Substitutions in a minibinder against elongation factor P

The target is elongation factor P from Rhodospirillales, possibly a single domain of it: MRRLVILTIAVLTALPAVAQEEAATLRLACKADNPTLEAGPFAFSIDEKRGEASETVSGKNYGVMSYRDGFGLYDPAAGRSALVFRIDRVSGRFARIDKQIKVEGSCEKVERKF

The starting binder is: SIKKSLLSLDEEQRHFVVMELQEAVLDDPKTLAKLKAFQKSSDLKAELVKIASEIDPKIVLAALEAARREFGDSVQ

Structure prediction before any mutation:
């Protein structure tokens, strides 16, 4: 005669990870200069301390390399050399650099409304 | 001098230079593929020198200059 006790522990361990991920430190709304290039809009949430980012329009996750004047966003499944986005924190410009057609545009910092 | 500068980069600086090169050579699919596979090499210093030798020296020098602006004098 056993045992519901083991199953309840597994549920509790999931909640802290979700709460930590919601503490992303920088939110950017980015759009391409030429909207006909099938690029964006993009909504990034970037956690520099964890080296993690999410793009909420697509639901994709990225790794982050932080530099003084910008970020490199990469595909974590393929590694740091699989760069997808470059974002310049001084100018607010971004580029998508993973394909032969370069997509360029601008980002704005977004504050939570709620 | 390019080779010497590329060999002097630490891991972070090397990935920064790879990012600069990748953006500059987007229209060259063969070179782009080598840069995207870069970190799978057993010798990252030698691999970057090899890939960079196939790129216009002006582009490589611009990437190194961008790295000097980002990281300062630690980039030779």
């Amino acid at each position: 005669m056993r045992r519901l006790v083991i199953l309840t522990i597994a549920v509790l361990t999931a909640l802290p990870a979700v709460a930590q991920e919601e503490a992303a430190t920088l939110r950017l709304a980015c759009k391409a200069d030429n909207p006909t290039l099938e690029a964006g809009p993009f909504a990034f949430s970037i956690d520099e301390k964890r080296g993690e980012a999410s793009e909420t329009v697509s639901g994709k996750n990225y790794g982050v390399m932080s530099y003084r004047d910008g970020f490199g966003l990469y595909d974590p499944a393929a590694g740091r050399s699989a760069l997808v986005f470059r974002i310049d924190r001084v100018s607010g410009r971004f580029a998508r650099i993973d394909k032969q057609i370069k997509v360029e545009g601008s980002c704005e910092k977004v504050e939570r409304k709620f | 001098s390019i080779k010497k500068s590329l060999l002097s980069l630490d891991e972070e600086q090397r990935h920064f230079v790879v990012m600069e090169l990748q953006e500059a050579v987007l229209d060259d699919p063969k070179t782009l593929a080598k840069l995207k596979a870069f970190q799978k090499s057993s010798d990252l210093k030698a691999e970057l020198v090899k890939i960079a030798s196939e790129i216009d020296p002006k582009i490589v020098l611009a990437a190194l200059e961008a790295a000097r602006r980002e990281f300062g004098d630690s980039v030779q």

All structures and changes in binding here are computed by a model that judges predicted interfaces, and none is measured.

1. The starting binder is our first template. Its Gln22 hydrogen-bonds to the backbone of target Leu83 and Ile97, and its Arg69 grazes target Arg68. Would Q22Y/R69W hurt binding? Yes, it's predicted to hurt badly. No reliable pose emerges, and either bulky ring could be responsible.

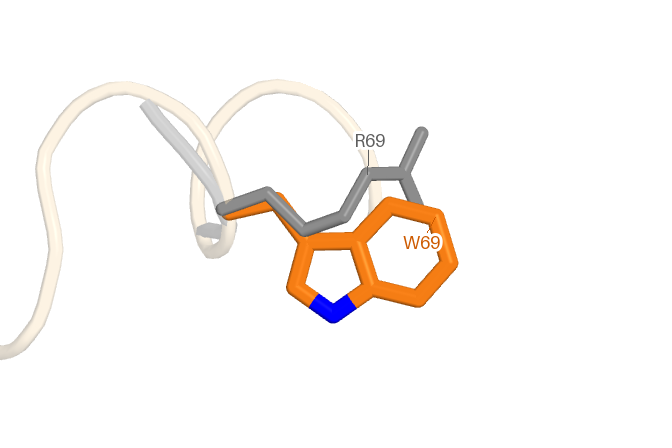
R69W overlaid on the template's pose, old side chain gray and new orange, with no target residue (blue in other close-ups) near enough to draw. Only one of the repeated predictions is pictured each time, with dashes for its possible hydrogen bonds; a bond that most other predictions lack is treated as absent in the text.

2. Binder Glu23 forms salt bridges with target Arg86 and Lys102, while Lys36 hydrogen-bonds to target Ser81 and Asp98. How would E23D/K36R change the interaction? It should strengthen it greatly, and this variant becomes the template. Asp23 keeps both bridges, and Arg36 lies against target Ala82 and Asp98 and bonds to the Leu83 backbone. Binder Gln22 switches its hydrogen bonding to the target's Ser81 backbone. Arginine's broad tip may fit these loops better, though the two substitutions can't be credited separately.

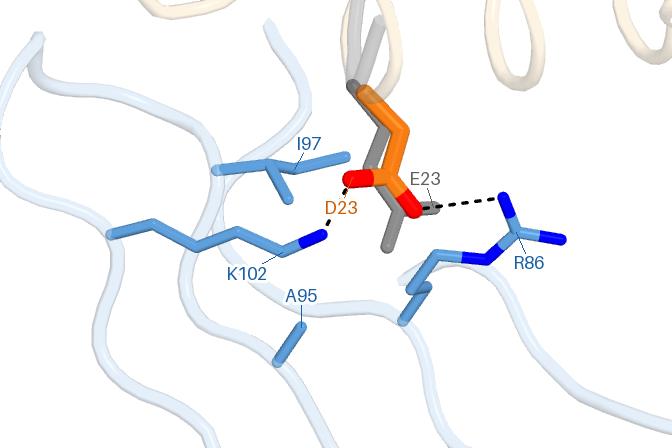
E23D with target Arg86, Ala95, Ile97 and Lys102.

3. Binder Met19 nestles among target Tyr67, Leu83 and Arg86. Is M19F a gain, a loss or a wash? A large predicted loss, with no dependable placement of the binder. A rigid ring probably can't follow a space that flexible methionine fits.

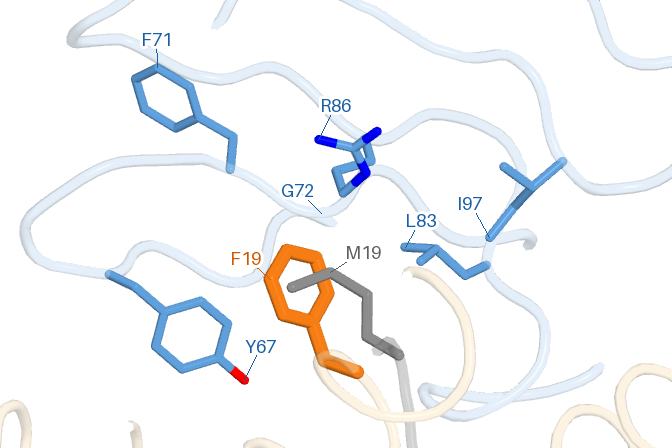
M19F with target Tyr67, Leu83 and Arg86.

4. Binder Glu11 and Glu20 form salt bridges with target Arg80 and Arg86, respectively. Would E11G/E20K hurt how the binder sticks? Yes, severely, according to the model, which finds no convincing pose. Both acids are gone, and lysine would likely repel Arg86.

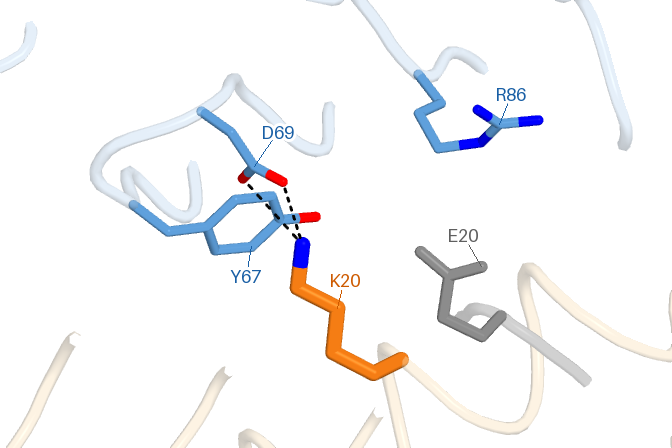
E20K with target Tyr67, Asp69 and Arg86.

5. Binder Gln22 and Phe38 both contact target Ser81, and Gln22 also leans on target Leu83. What would Q22V/F38D do to binding? It's expected to weaken it sharply, leaving the pose uncertain. Valine has no side-chain hydrogen bond to offer and aspartate puts charge in place of a ring, so either could matter.

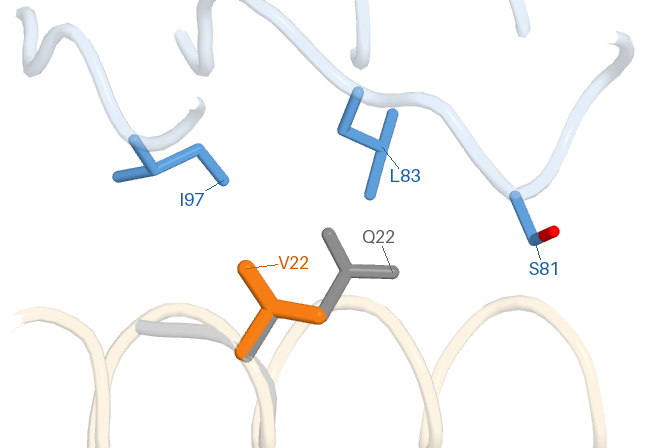
Q22V overlaid on the template's pose, with target Ser81, Leu83 and Ile97.

6. Binder Arg36 touches target Ser81, Ala82, Leu83 and Asp98, while the Arg69 backbone bonds to target Arg68. Gain, loss or wash for R36N/R69Q? A heavy computed loss, without a trustworthy pose. Glutamine could keep a backbone bond, so suspicion falls on the short asparagine, though this pair can't prove it.

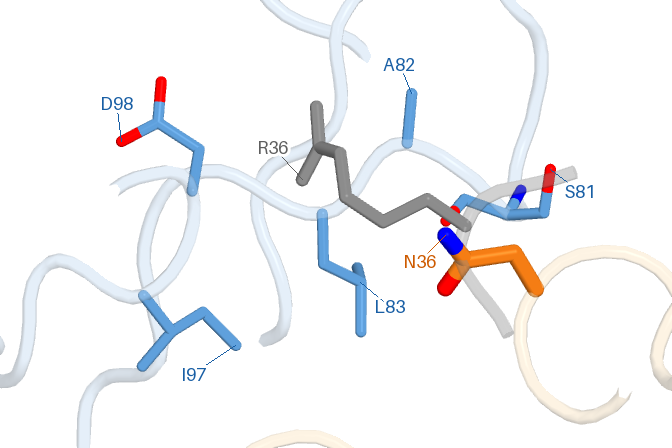
R36N with target Ser81, Ala82, Leu83 and Asp98.

7. Binder Asp23 pairs with target Arg86 and Lys102, and Arg69 meets target Arg68. Would D23R/R69M hurt? Yes, predicted binding falls steeply. The binder takes a different pose, with Arg23 near the like charge of target Arg80 and Met69 against target Tyr67, Phe71 and Arg86, among others. The new packing apparently can't repay the lost salt bridges.

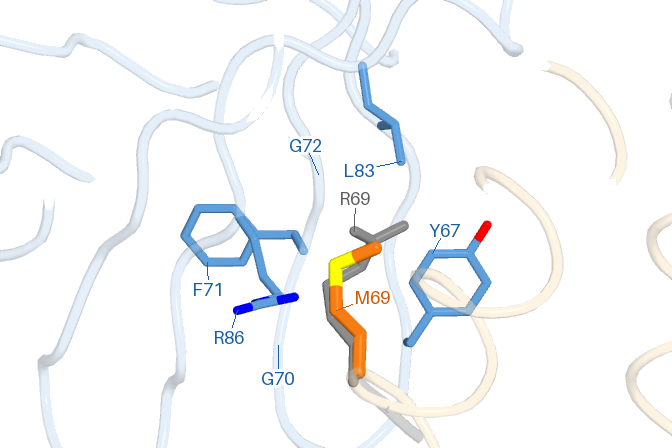
R69M with the two binders overlaid, beside target Tyr67, Gly70, Phe71, Gly72 and Arg86.

8. Binder Phe16 and Glu70 both rest on target Tyr67, and Glu70 bonds to the target's Arg68 backbone, close to the like charge of Asp69. How would F16R/E70L change the interaction? It should weaken it greatly, and no clear pose remains. Losing the ring and the hydrogen bond may outweigh any relief from repulsion.

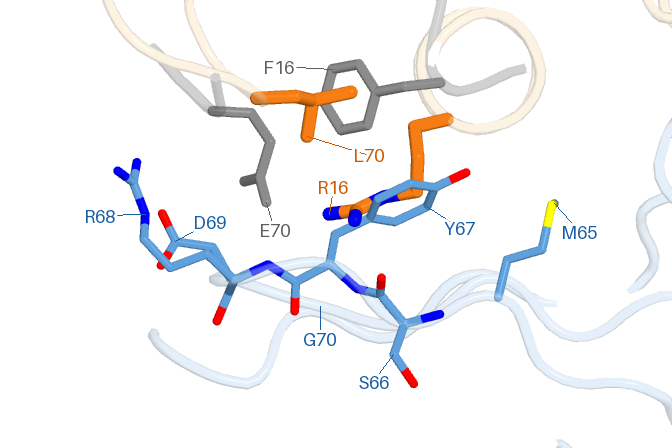
F16R/E70L overlaid on the template's pose, with target Tyr67, Arg68 and Asp69.

9. Binder Glu12 only brushes target Ser66 and Tyr67, while Glu70 holds target Tyr67 and Arg68. Is E12F/E70H a gain, a loss or a wash? A large modelled loss, with the placement unresolved. Both variants replacing Glu70 fare poorly, which suggests it matters, but each carries another substitution.

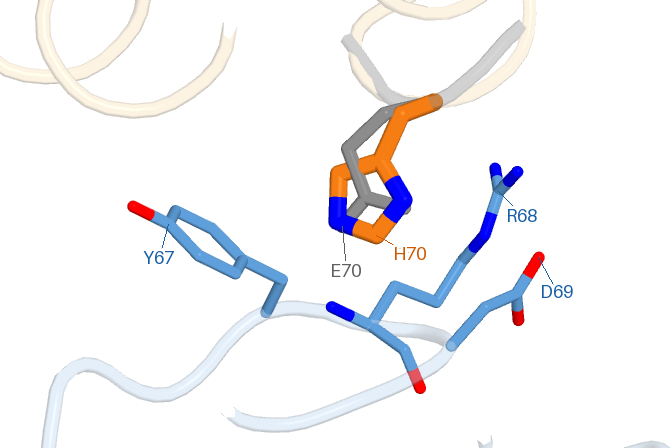
E70H overlaid on the template's pose, with target Tyr67, Arg68 and Asp69.

10. Return to binder Arg36, which spans the target loops carrying Leu83 and Asp98. Would R36N alone hurt binding? Yes, it's predicted to hurt greatly, again with no credible pose. So this substitution is damaging without R69Q, probably because asparagine is too short to reach both loops.

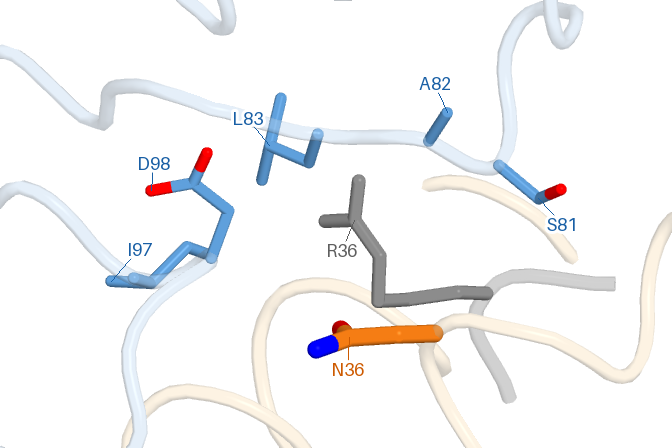
R36N with target Ser81, Ala82, Leu83, Ile97 and Asp98.

11. Binder Gln22 bonds to the backbone of target Ser81, and Phe38 sits against that serine. How would Q22F/F38W affect binding? It should become far weaker, and the model can't settle the binder in place. Larger rings may crowd this loop, and phenylalanine lacks glutamine's hydrogen-bonding amide.

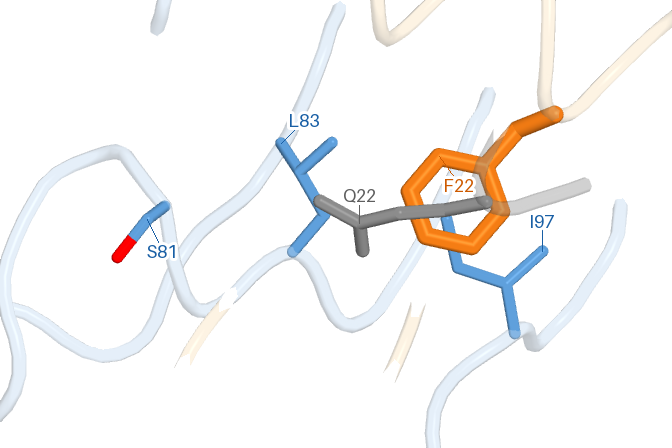
Q22F with target Ser81, Leu83 and Ile97.

12. Binder His15 lies against target Met65 and Arg80, and Pro29 against target Gln100. Gain, loss or wash for H15Y/P29K? A steep predicted loss. With no reliable structure, the contacts don't tell us which substitution is responsible.

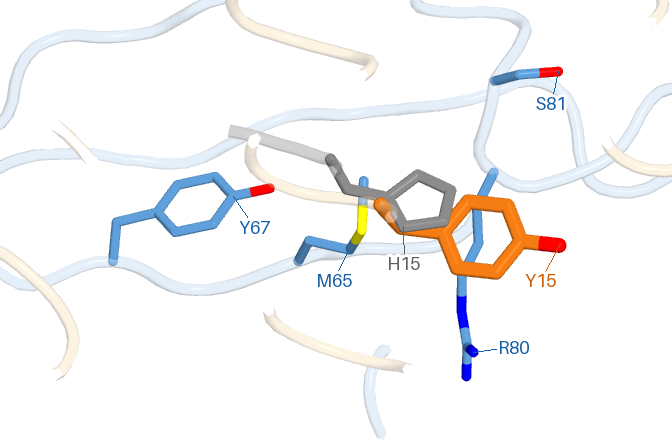
H15Y with target Met65, Tyr67, Arg80 and Ser81.

13. Binder Asp27, in a loop, skims target Gln100, while Arg36 reaches from a helix to target Ser81, Leu83 and Asp98. Would D27K/R36P hurt? Yes, binding is expected to suffer badly, and the pose is in doubt. Proline removes arginine's reach and may distort the helix, though Lys27 could contribute too.

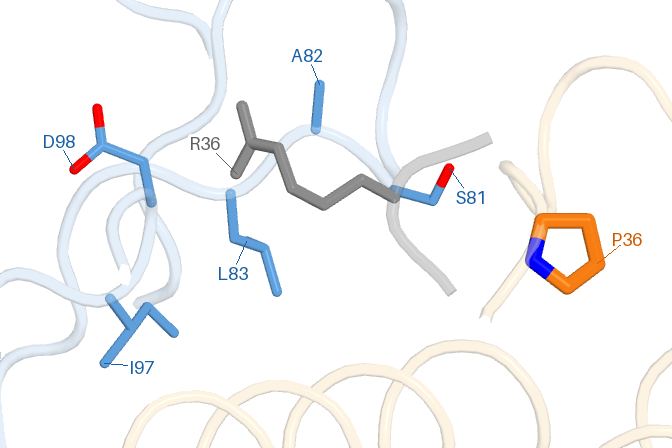
R36P overlaid on the template's pose, with target Ser81, Ala82, Leu83 and Asp98.

14. Binder Gln39 hydrogen-bonds to target Ala78 and Ser81 and rests on Gly79, whereas Asp27 hardly meets target Gln100. How would D27S/Q39G change the interaction? It should strengthen it, and this variant becomes the template. Ser27 still only skims Gln100, and Gly39 keeps just a backbone bond to Ser81. The contacts don't explain the gain, but the glutamine side chain appears dispensable.

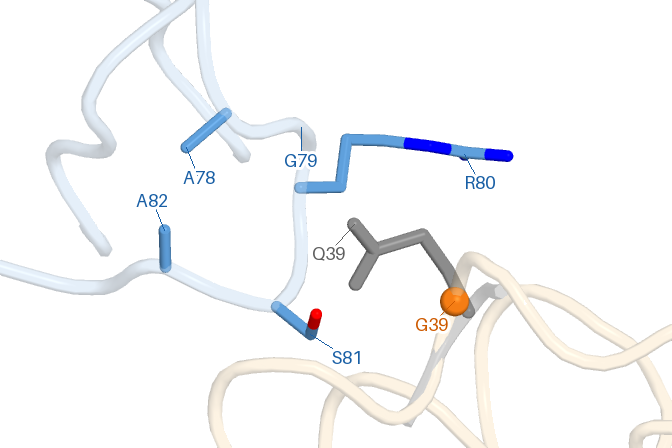
Q39G with target Ala78, Gly79, Arg80 and Ser81.

15. Binder Gln22 still contacts target Ser81 and Leu83, and Asp23 bridges to target Arg86 and Lys102. Is Q22L/D23E a gain, a loss or a wash? A large computed loss, with no secure pose. Glutamate makes those same bridges in the starting binder, so losing the amide at 22 is a plausible cause, although it isn't isolated.

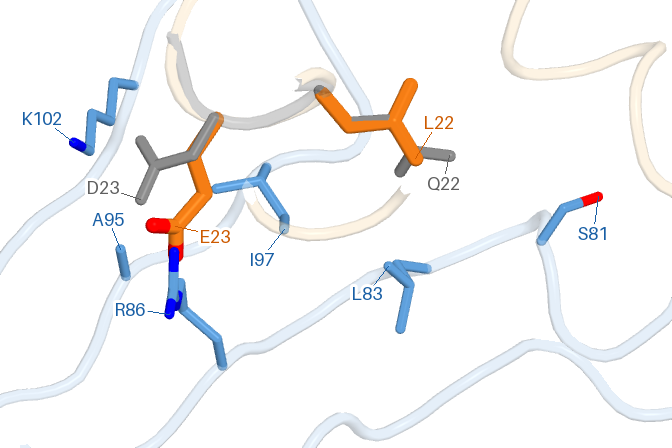
Q22L/D23E overlaid on the template's pose, with target Ser81, Leu83, Arg86 and Lys102.

16. Binder Glu20 pairs with target Arg86, and Leu35 just reaches target Ser81. Would E20S/L35A loosen the binder's hold? Yes, drastically in the prediction, which yields no firm placement. The missing salt bridge would fit the E11G/E20K result too, though alanine at 35 might also weaken the binder's own packing.

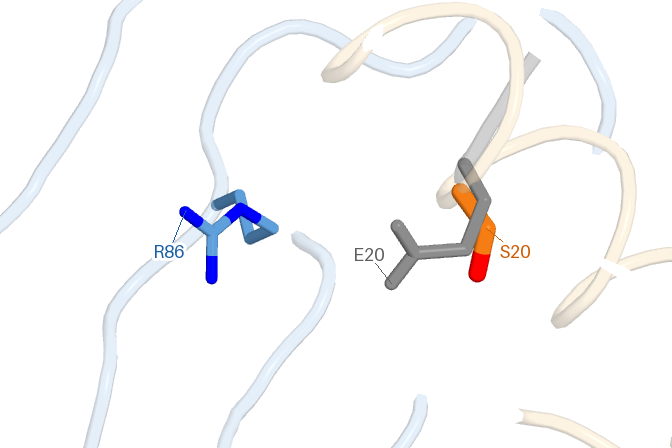
E20S with target Arg86.

17. Binder Glu12 makes only glancing contact with target Ser66 and Tyr67. What would E12K do to the interaction? It's predicted to strengthen it, and we carry this variant forward as the template. Lys12 bonds to the Ser66 backbone and lies along Tyr67. Binder Phe16 and Glu70 gain hydrogen bonds to target Tyr67 and Asp69, while binder His15 and Leu32 lose contact with target Met65 and Lys99. Lysine likely helps because it can donate a hydrogen bond to a backbone carbonyl, which glutamate cannot.

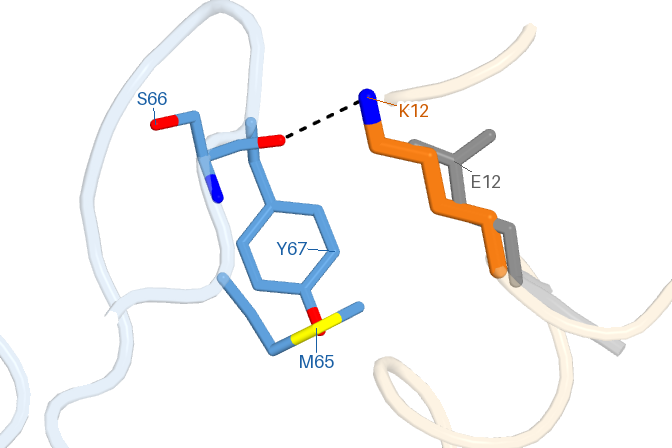
E12K with target Met65, Ser66 and Tyr67.

18. Binder Met19 still sits among target Tyr67, Leu83 and Arg86. Gain, loss or wash for M19L? A predicted loss. Leu19 keeps Leu83 and Arg86 but misses Tyr67, and the backbone of binder Phe16 loses its bond to that tyrosine. Taken with M19F, this suggests the site needs a long, flexible, unbranched chain.

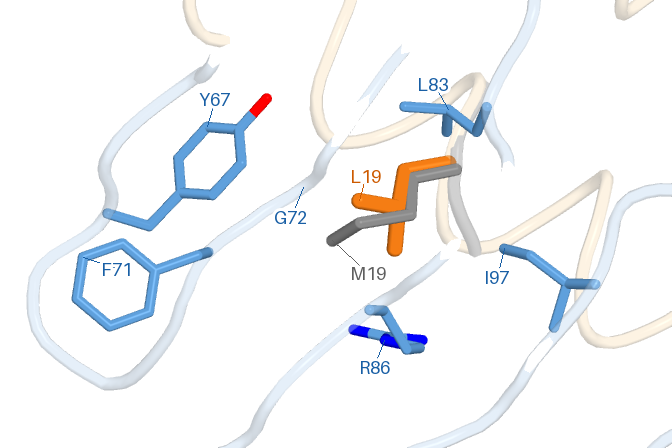
M19L with target Tyr67, Leu83 and Arg86.

The best design overall is variant 17, which carries E12K/E23D/D27S/K36R/Q39G. Its interface is modelled with confidence, and it is predicted to bind far better than the starting binder.

Its sequence is: SIKKSLLSLDEKQRHFVVMELQDAVLSDPKTLAKLRAFGKSSDLKAELVKIASEIDPKIVLAALEAARREFGDSVQ

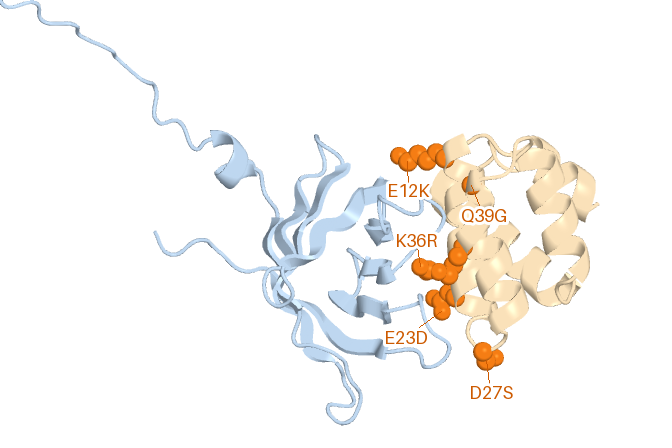
The final complex, with the target pale blue, the binder pale orange and side chains that differ from the start as orange spheres.

So what does this target want from a binder? The predictions favor Met19 among target Tyr67, Leu83 and Arg86, Arg36 between the target's Leu83 and Asp98 loops, and Lys12 at the backbone of target Ser66. Single substitutions support all three.

With less certainty, since the evidence comes from paired substitutions, they favor acids at binder positions 11, 20 and 23, facing the target's basic Arg80, Arg86 and Lys102. They also favor Gln22 and Glu70, whose polar side chains bond to target backbone. In the modelled complex, binder Phe16 and Phe71 cover target Tyr67, and binder Leu26 lies on the target loop around Ile97. Small residues serve at binder positions 27 and 39, which bond through their backbones.

The predictions argue against a ring or branch at binder position 19, a short side chain or proline at 36, hydrophobic or aromatic replacements at 22, and positive charge at 20 or 23.